The target was the Antitoxin Xre/MbcA/ParS-like toxin-binding domain-containing protein from Mycobacteriales.

Target sequence: MRDKGGRVAADDPLSAHRMKLLGEAFTQTQLAKLVGVSPSQTSRWTSGEERPSPSAAPALIDLEHVYARARLVWGSETARIWMESSNAFLAGARPLDVLRTEGPGRVLEALDAEMWGGAA

Starting binder: MRPTAEELVAGVRRLPAGEAPNTPRARRIRLKVQEEFVAFAAERGLELPIDPELGFSDQFAAFIRALRADPALRREFEAFIRRRA

Predicted starting complex, target first:
Amino acid sequence: MRDKGGRVAADDPLSAHRMKLLGEAFTQTQLAKLVGVSPSQTSRWTSGEERPSPSAAPALIDLEHVYARARLVWGSETARIWMESSNAFLAGARPLDVLRTEGPGRVLEALDAEMWGGAA
Amino acid sequence: MRPTAEELVAGVRRLPAGEAPNTPRARRIRLKVQEEFVAFAAERGLELPIDPELGFSDQFAAFIRALRADPALRREFEAFIRRRA
């Protein structure tokens, strides 16, 4: 049973595309953990057999949003490493962890701080 | 306009000496040098982040300090940048 999280991403026809893009930087196991689902589910999203539930789709969309923003300045590997590394703007938390618990807002601020040469 | 190889090499020599200007161009050069650092580490089989408790900026700063202490390594990194240009 999919959780009812809202209507925004109940039918995300771009989910397979998002998985393909994110898969250049993250493993299926990693994506599953970041979104809070099983690796079986992320594999089915990648193949197109299934779309994310309403509760999972916003996390996938937010993850792609941050990753795509980082890709404006870095390649896929550097973007991943930045997102996986502790970050002084985030009080030592990793961007991926803050994204999962708080959403994309502060993570995007941390990325802007990185682009300006230091922590605010 | 993307930085040239020679701009990146000049940037490496100024980081983190405090002589790098705080301009949009200088920030773009730093970001690109960070990308070259990641590619250089990958070519050598070094997995990043080495320690999940180290921030990316800290690892990059440590690398730049290593280049200042080791001219042979710096020349090797600069040659790497030029090969990729």

All structures and outcomes here were computed, and remain predictions unverified by measurement.

## Mutant 1: position 42

Bearing the alanine 42 to arginine substitution, the binder was predicted to bind more strongly. Alanine, on helix 2, had made no lasting contact, whereas arginine lay against target Glu77 and formed a salt bridge with it. That attraction apparently outweighed repulsion from nearby target Arg80. This mutant became the baseline.

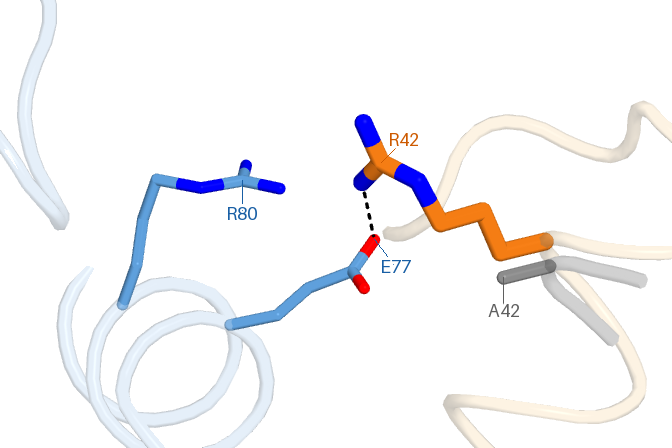
Alanine 42 to arginine, with the old side chain gray, the new one orange, and target Glu77 and Arg80 blue. Dashes in these pictures mark polar contacts in a single prediction; the text follows the consensus of the predictions, so the two can differ.

## Mutant 2: positions 28, 31, 38, 42

Arginine 28 to alanine, leucine 31 to serine, valine 38 to arginine and arginine 42 to aspartate, placed in the baseline, shifted predicted binding very unfavorably. No reliable complex emerged. Helix 2 plausibly suffered from losing leucine's packing against target Val73, Trp74 and Met115, and from presenting an acid to target Glu77.

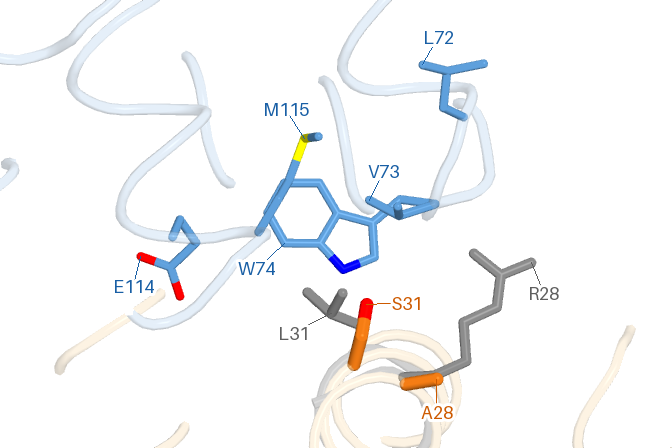
Leucine 31 to serine and arginine 28 to alanine, overlaid on the earlier pose near target Leu72, Val73, Trp74 and Met115.

## Mutant 3: positions 30, 49, 54, 57

Arginine 30 to methionine, proline 49 to glycine, leucine 54 to methionine and serine 57 to glutamine were expected to finish far behind the baseline. The binder's placement was uncertain. Its Arg30 and Ser57 had both hydrogen-bonded to target Glu114, and methionine's side chain cannot donate such a bond. Glycine may also have loosened the loop.

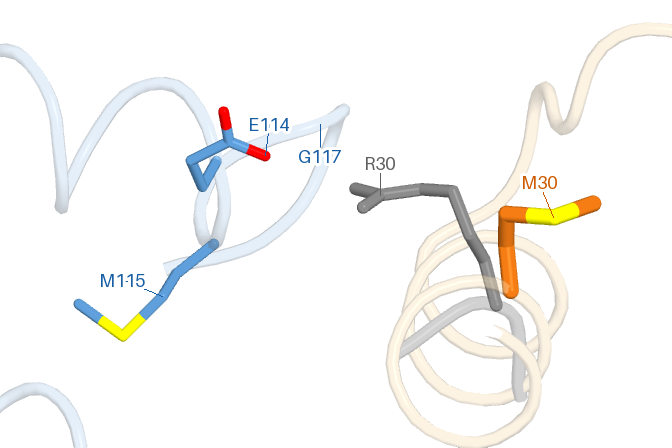
Arginine 30 to methionine, near target Glu114, Met115 and Gly117.

## Mutant 4: positions 38, 52

Modelling valine 38 to histidine with proline 52 to glutamate suggested much poorer binding, without a dependable structure. Binder Val38 had nestled against target Glu77, Thr78 and Ile81, while Pro52 only grazed target Ser86, so the larger, more polar histidine seemed the likelier cause.

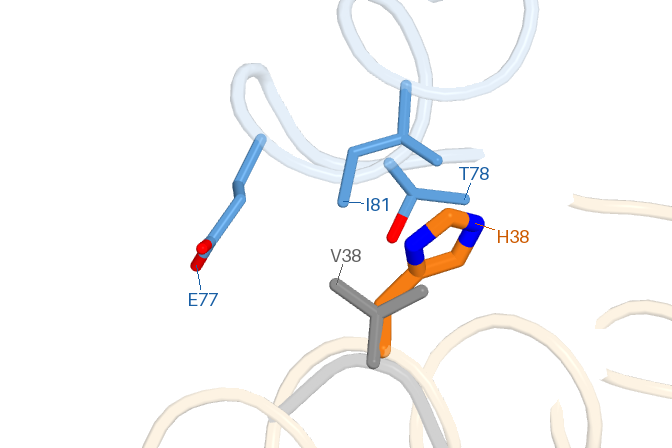
Valine 38 to histidine, overlaid on the earlier pose beside target Glu77, Thr78 and Ile81.

## Mutant 5: positions 31, 42, 52, 53

With leucine 31 to glutamine, arginine 42 to tyrosine, proline 52 to lysine and glutamate 53 to lysine, predicted affinity fell sharply. The binder could not be placed reliably. A polar amide probably suited target Val73, Trp74 and Met115 poorly, and tyrosine could not preserve the salt bridge.

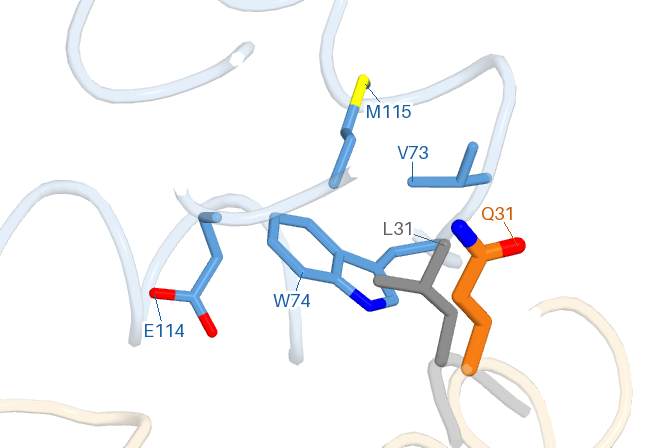
Leucine 31 to glutamine, near target Val73, Trp74 and Met115.

## Mutant 6: position 62

The alanine 62 to serine mutant was predicted to bind about as strongly as the baseline. Neither residue at this helix 3 position engaged the target steadily, and the substitution was not kept at this stage.

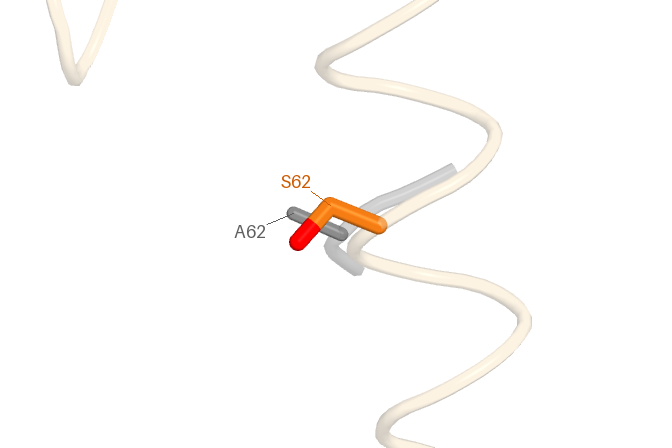
Alanine 62 to serine, with no target residue close enough to draw.

## Mutant 7: positions 42, 54

Carrying arginine 42 to phenylalanine and leucine 54 to isoleucine, the binder was predicted to bind far less strongly. Phenylalanine rested on target Glu77 and Ile81, loop residue 54 stayed peripheral, and binder Pro52 gained a backbone hydrogen bond with target Ser86. These additions seemingly could not replace the lost salt bridge.

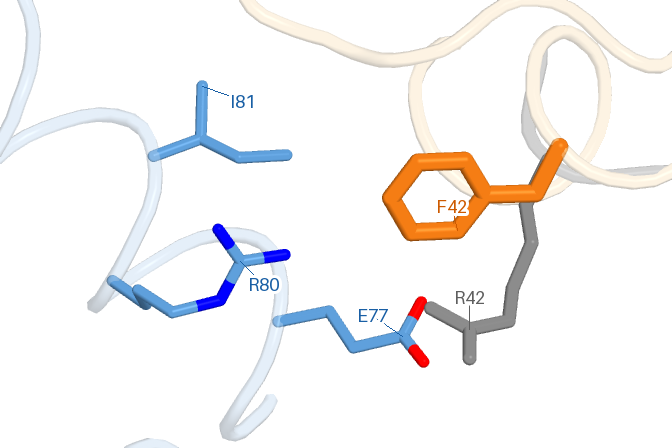
Arginine 42 to phenylalanine, beside target Glu77, Arg80 and Ile81.

## Mutant 8: position 38

Valine 38 to arginine, placed alone in the baseline, greatly worsened computed binding and left no trustworthy pose. A long, charged chain probably could not fit where valine had met target Glu77, Thr78 and Ile81. This substitution could have sufficed to explain mutant 2.

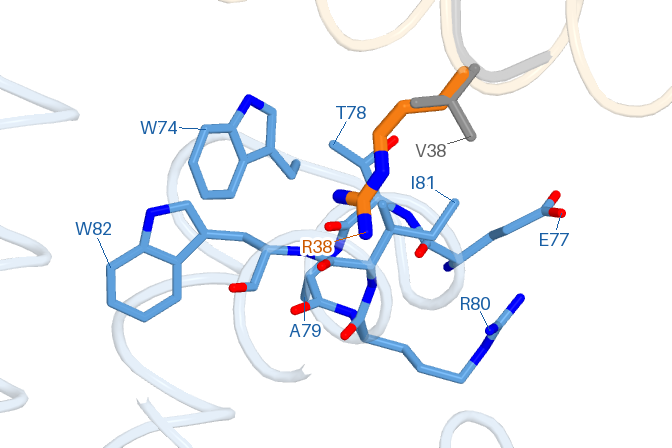
Valine 38 to arginine, overlaid on the earlier pose among target Glu77, Thr78, Arg80 and Ile81.

## Mutant 9: positions 27, 42

Arginine 27 to glutamate with arginine 42 to aspartate was expected to trail the baseline badly, and no convincing complex was found. The charge reversals probably sacrificed binder Arg27's packing against target Trp116 and turned attraction to target Glu77 into repulsion.

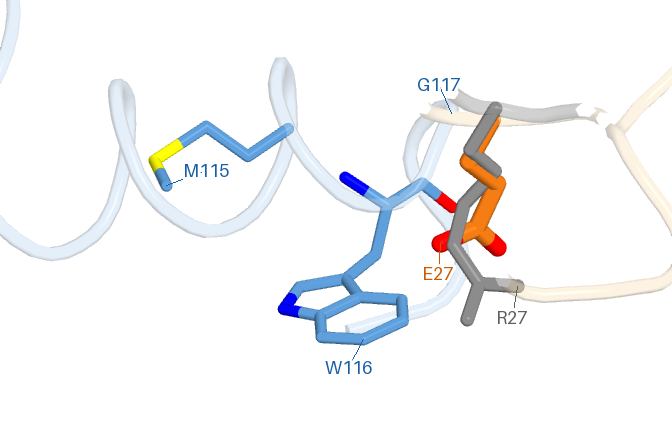
Arginine 27 to glutamate, near target Met115, Trp116 and Gly117.

## Mutant 10: positions 35, 69

With glutamate 35 to aspartate and alanine 69 to glutamate, predicted affinity increased. The shorter acid on helix 2 still touched target Trp74 and hydrogen-bonded to target Thr78 and the Gly75 backbone. Position 69, on helix 3, stayed off the interface.

Binder Gln34 switched its hydrogen bond from target Glu114 to Trp74, while binder Leu31 lost its backbone bond to Trp74 and its packing against target Met115. Aspartate may have seated the helix better, but neither substitution was tried alone. Both entered the baseline.

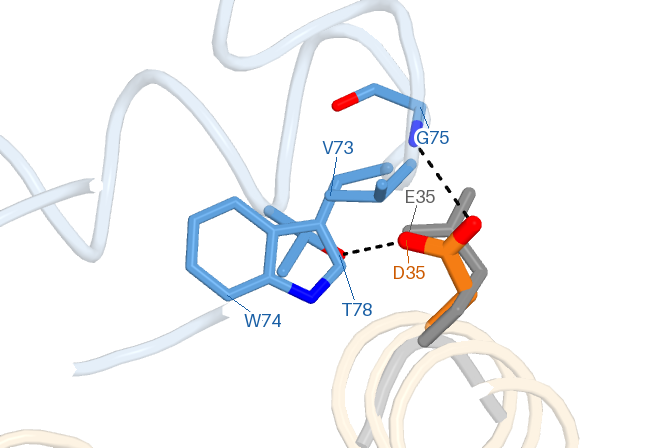
Glutamate 35 to aspartate, beside target Trp74, Gly75 and Thr78.

## Mutant 11: positions 27, 31, 42, 56

The mutant combining arginine 27 to lysine, leucine 31 to valine, arginine 42 to tyrosine and phenylalanine 56 to leucine was predicted to bind far more weakly. Lysine lost target Trp116, valine lost target Trp74, and the new leucine on helix 3 lost target Ile81. Tyrosine traded the salt bridge for hydrogen bonds to target Glu77 and Arg80. Thinner packing probably contributed.

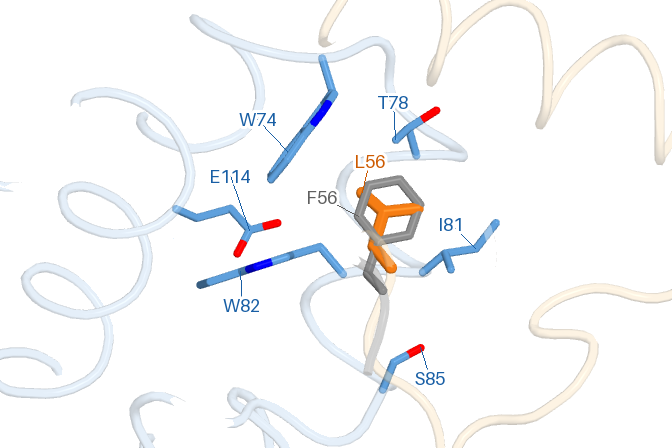
Phenylalanine 56 to leucine, among target Trp74, Thr78, Ile81 and Trp82.

## Mutant 12: positions 16, 31, 48, 62

Bearing proline 16 to alanine, leucine 31 to phenylalanine, leucine 48 to tryptophan and alanine 62 to serine, the binder was predicted to bind more strongly. Phenylalanine reached target Met115 while retaining Val73 and Trp74. In the loop, tryptophan kept leucine's contact with target Ile81, and binder Gly55 gained a backbone hydrogen bond to target Ser86.

Positions 16 and 62 made no lasting contact, so fuller coverage by the aromatic rings was a plausible but unproven explanation. All four substitutions joined the baseline.

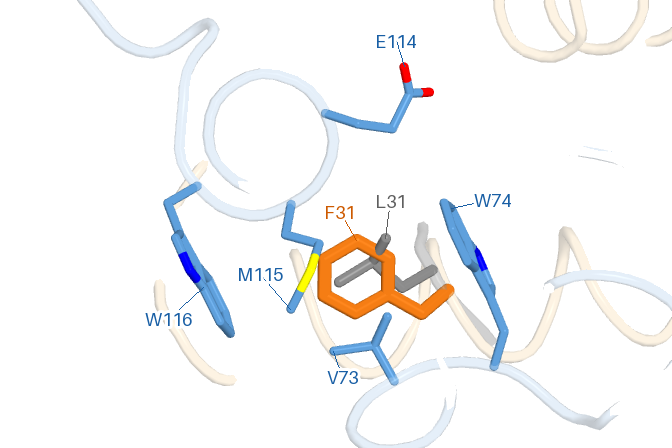
Leucine 31 to phenylalanine, beside target Val73, Trp74 and Met115.

## Mutant 13: positions 22, 26, 35, 48

Asparagine 22 to lysine, alanine 26 to glutamate, aspartate 35 to glutamate and tryptophan 48 to leucine shifted modelled binding very unfavorably. The reverted positions, 35 and 48, kept their partners, and position 26 still had none. Binder residue 22 lost a glancing contact with target Trp116, and Gly55 lost its bond to target Ser86. These modest changes did not fully explain the drop.

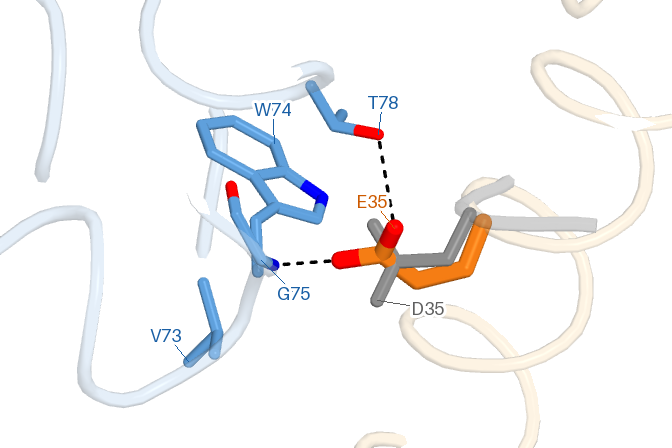
Aspartate 35 to glutamate, beside target Trp74, Gly75 and Thr78.

## Mutant 14: positions 27, 34, 42, 57

Arginine 27 to tyrosine, glutamine 34 to glutamate, arginine 42 to methionine and serine 57 to asparagine were expected to fall far short of the baseline. Positions 34 and 57 kept their hydrogen bonds, but tyrosine left target Trp116 and methionine gave up the salt bridge. Binder Trp48 and Phe56 also parted from target Ile81 and Trp74, respectively. New packing between binder Phe31 and target Glu114 apparently did not compensate.

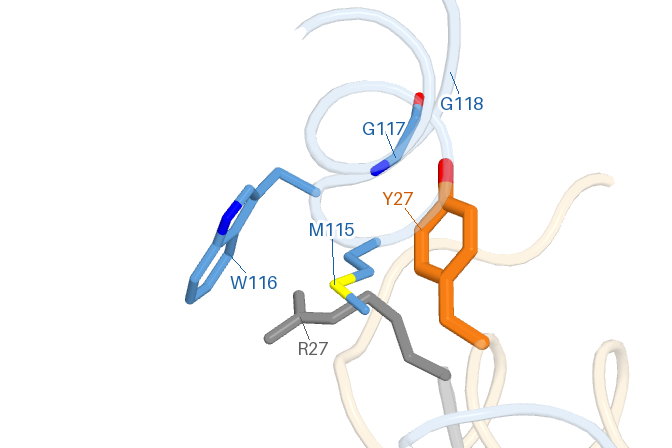
Arginine 27 to tyrosine, near target Trp116, Gly117 and Gly118.

## Mutant 15: position 56

Modelling phenylalanine 56 to proline suggested much poorer binding. Proline kept target Ile81 and Trp82 and reached Ser85, but lost Trp74 and Thr78, and binder Gly55 no longer bonded to target Ser86. The small, rigid ring probably underfilled the site and disturbed the adjoining loop.

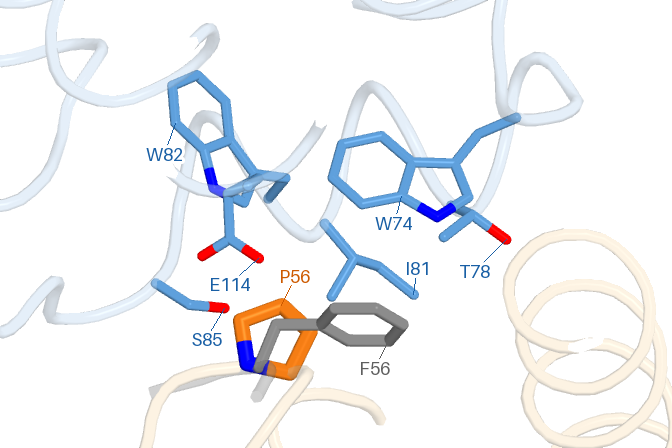
Phenylalanine 56 to proline, among target Trp74, Thr78, Ile81, Trp82 and Ser85.

## Mutant 16: positions 30, 56

With arginine 30 to proline and phenylalanine 56 to tyrosine, predicted affinity decreased. Tyrosine exchanged target Thr78 for Ser85, and its backbone bonded to target Ser86 in place of binder Gly55. Binder Arg30 had only brushed the target, but proline may have strained helix 2, so either substitution could have been responsible.

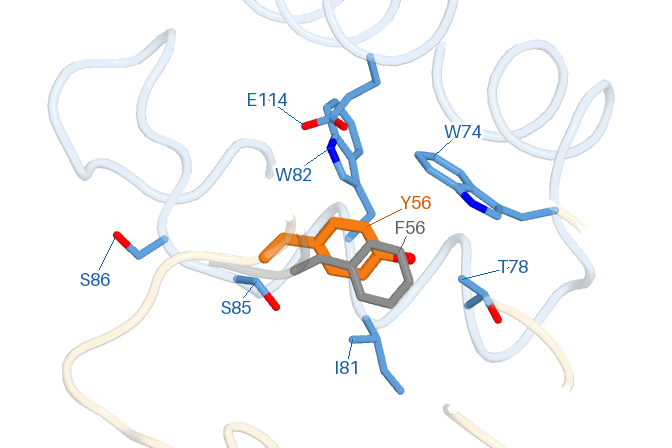
Phenylalanine 56 to tyrosine, among target Trp74, Thr78, Trp82, Ser85 and Ser86.

## Mutant 17: position 31

The phenylalanine 31 to tyrosine mutant was predicted to bind about as strongly as the baseline. Tyrosine retained target Val73 and Met115 but lost Trp74, while it and binder Arg30 gained hydrogen bonds to the Met115 backbone. Gains and losses seemingly cancelled, and phenylalanine stayed.

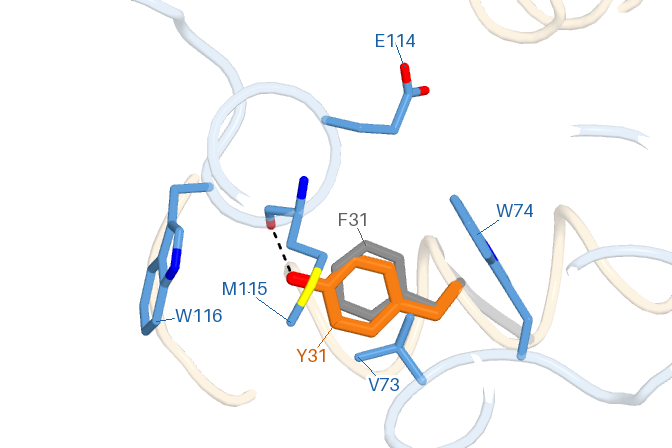
Phenylalanine 31 to tyrosine, beside target Val73, Trp74 and Met115.

## Mutant 18: positions 31, 34, 35, 55

Carrying phenylalanine 31 to isoleucine, glutamine 34 to phenylalanine, aspartate 35 to valine and glycine 55 to serine, the binder was predicted to bind far less strongly. Its placement was unresolved. Nonpolar side chains at 34 and 35 could not supply the hydrogen bonds to target Trp74, Gly75 and Thr78, which probably contributed.

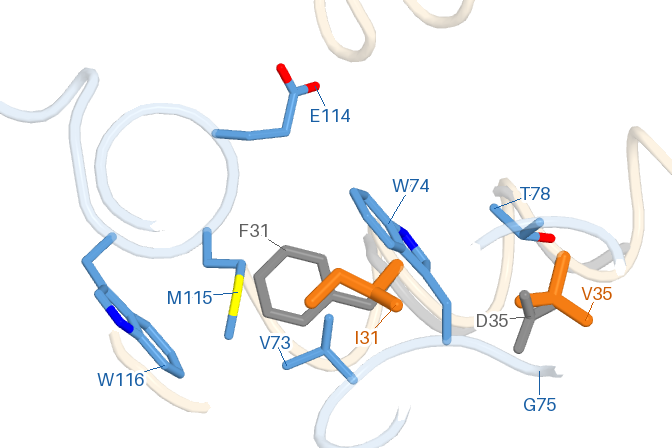
Phenylalanine 31 to isoleucine and aspartate 35 to valine, overlaid on the earlier pose near target Trp74, Gly75, Thr78 and Met115.

## The resulting design

Mutant 12 was the best design, with a confidently modelled interface and far better predicted binding than the start. It carried the new residues Ala16, Phe31, Asp35, Arg42, Trp48, Ser62 and Glu69.

Final binder: MRPTAEELVAGVRRLAAGEAPNTPRARRIRFKVQDEFVAFARERGLEWPIDPELGFSDQFASFIRALREDPALRREFEAFIRRRA

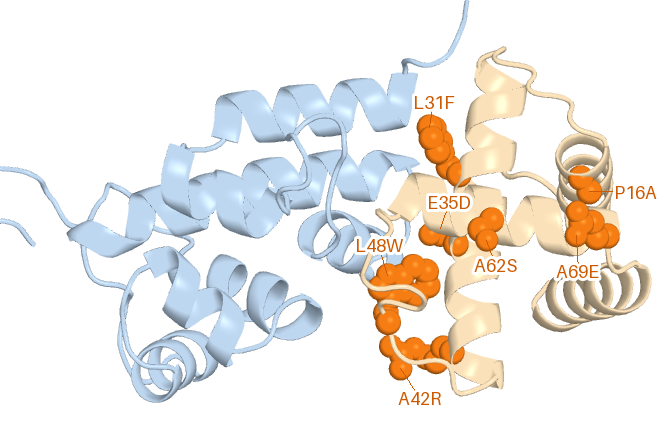
The final complex, with the target pale blue, the binder pale orange and side chains differing from the start as orange spheres.

## What the predictions favored

On binder helix 2, the predictions favored compact, nonpolar Val38 against target Thr78 and Ile81, and positively charged Arg42 opposite target Glu77. On helix 3, they favored aromatic Phe56 against target Trp74, Thr78, Ile81 and Trp82. Single substitutions supported each preference.

Less directly, they favored phenylalanine or tyrosine at 31 by target Val73 and Met115, a short acid at 35 by target Gly75 and Thr78, arginine at 27 on target Trp116, and a large hydrophobic residue at 48 on target Ile81. Binder Gln34, Ser57 and the Gly55 backbone supplied hydrogen bonds to target Trp74, Glu114 and Ser86, respectively.

The clearest things to avoid were a long, charged residue at 38 and proline at 56. Combined substitutions also argued against serine or glutamine at 31, nonpolar residues at 34 and 35, and any loss of the salt bridge at 42.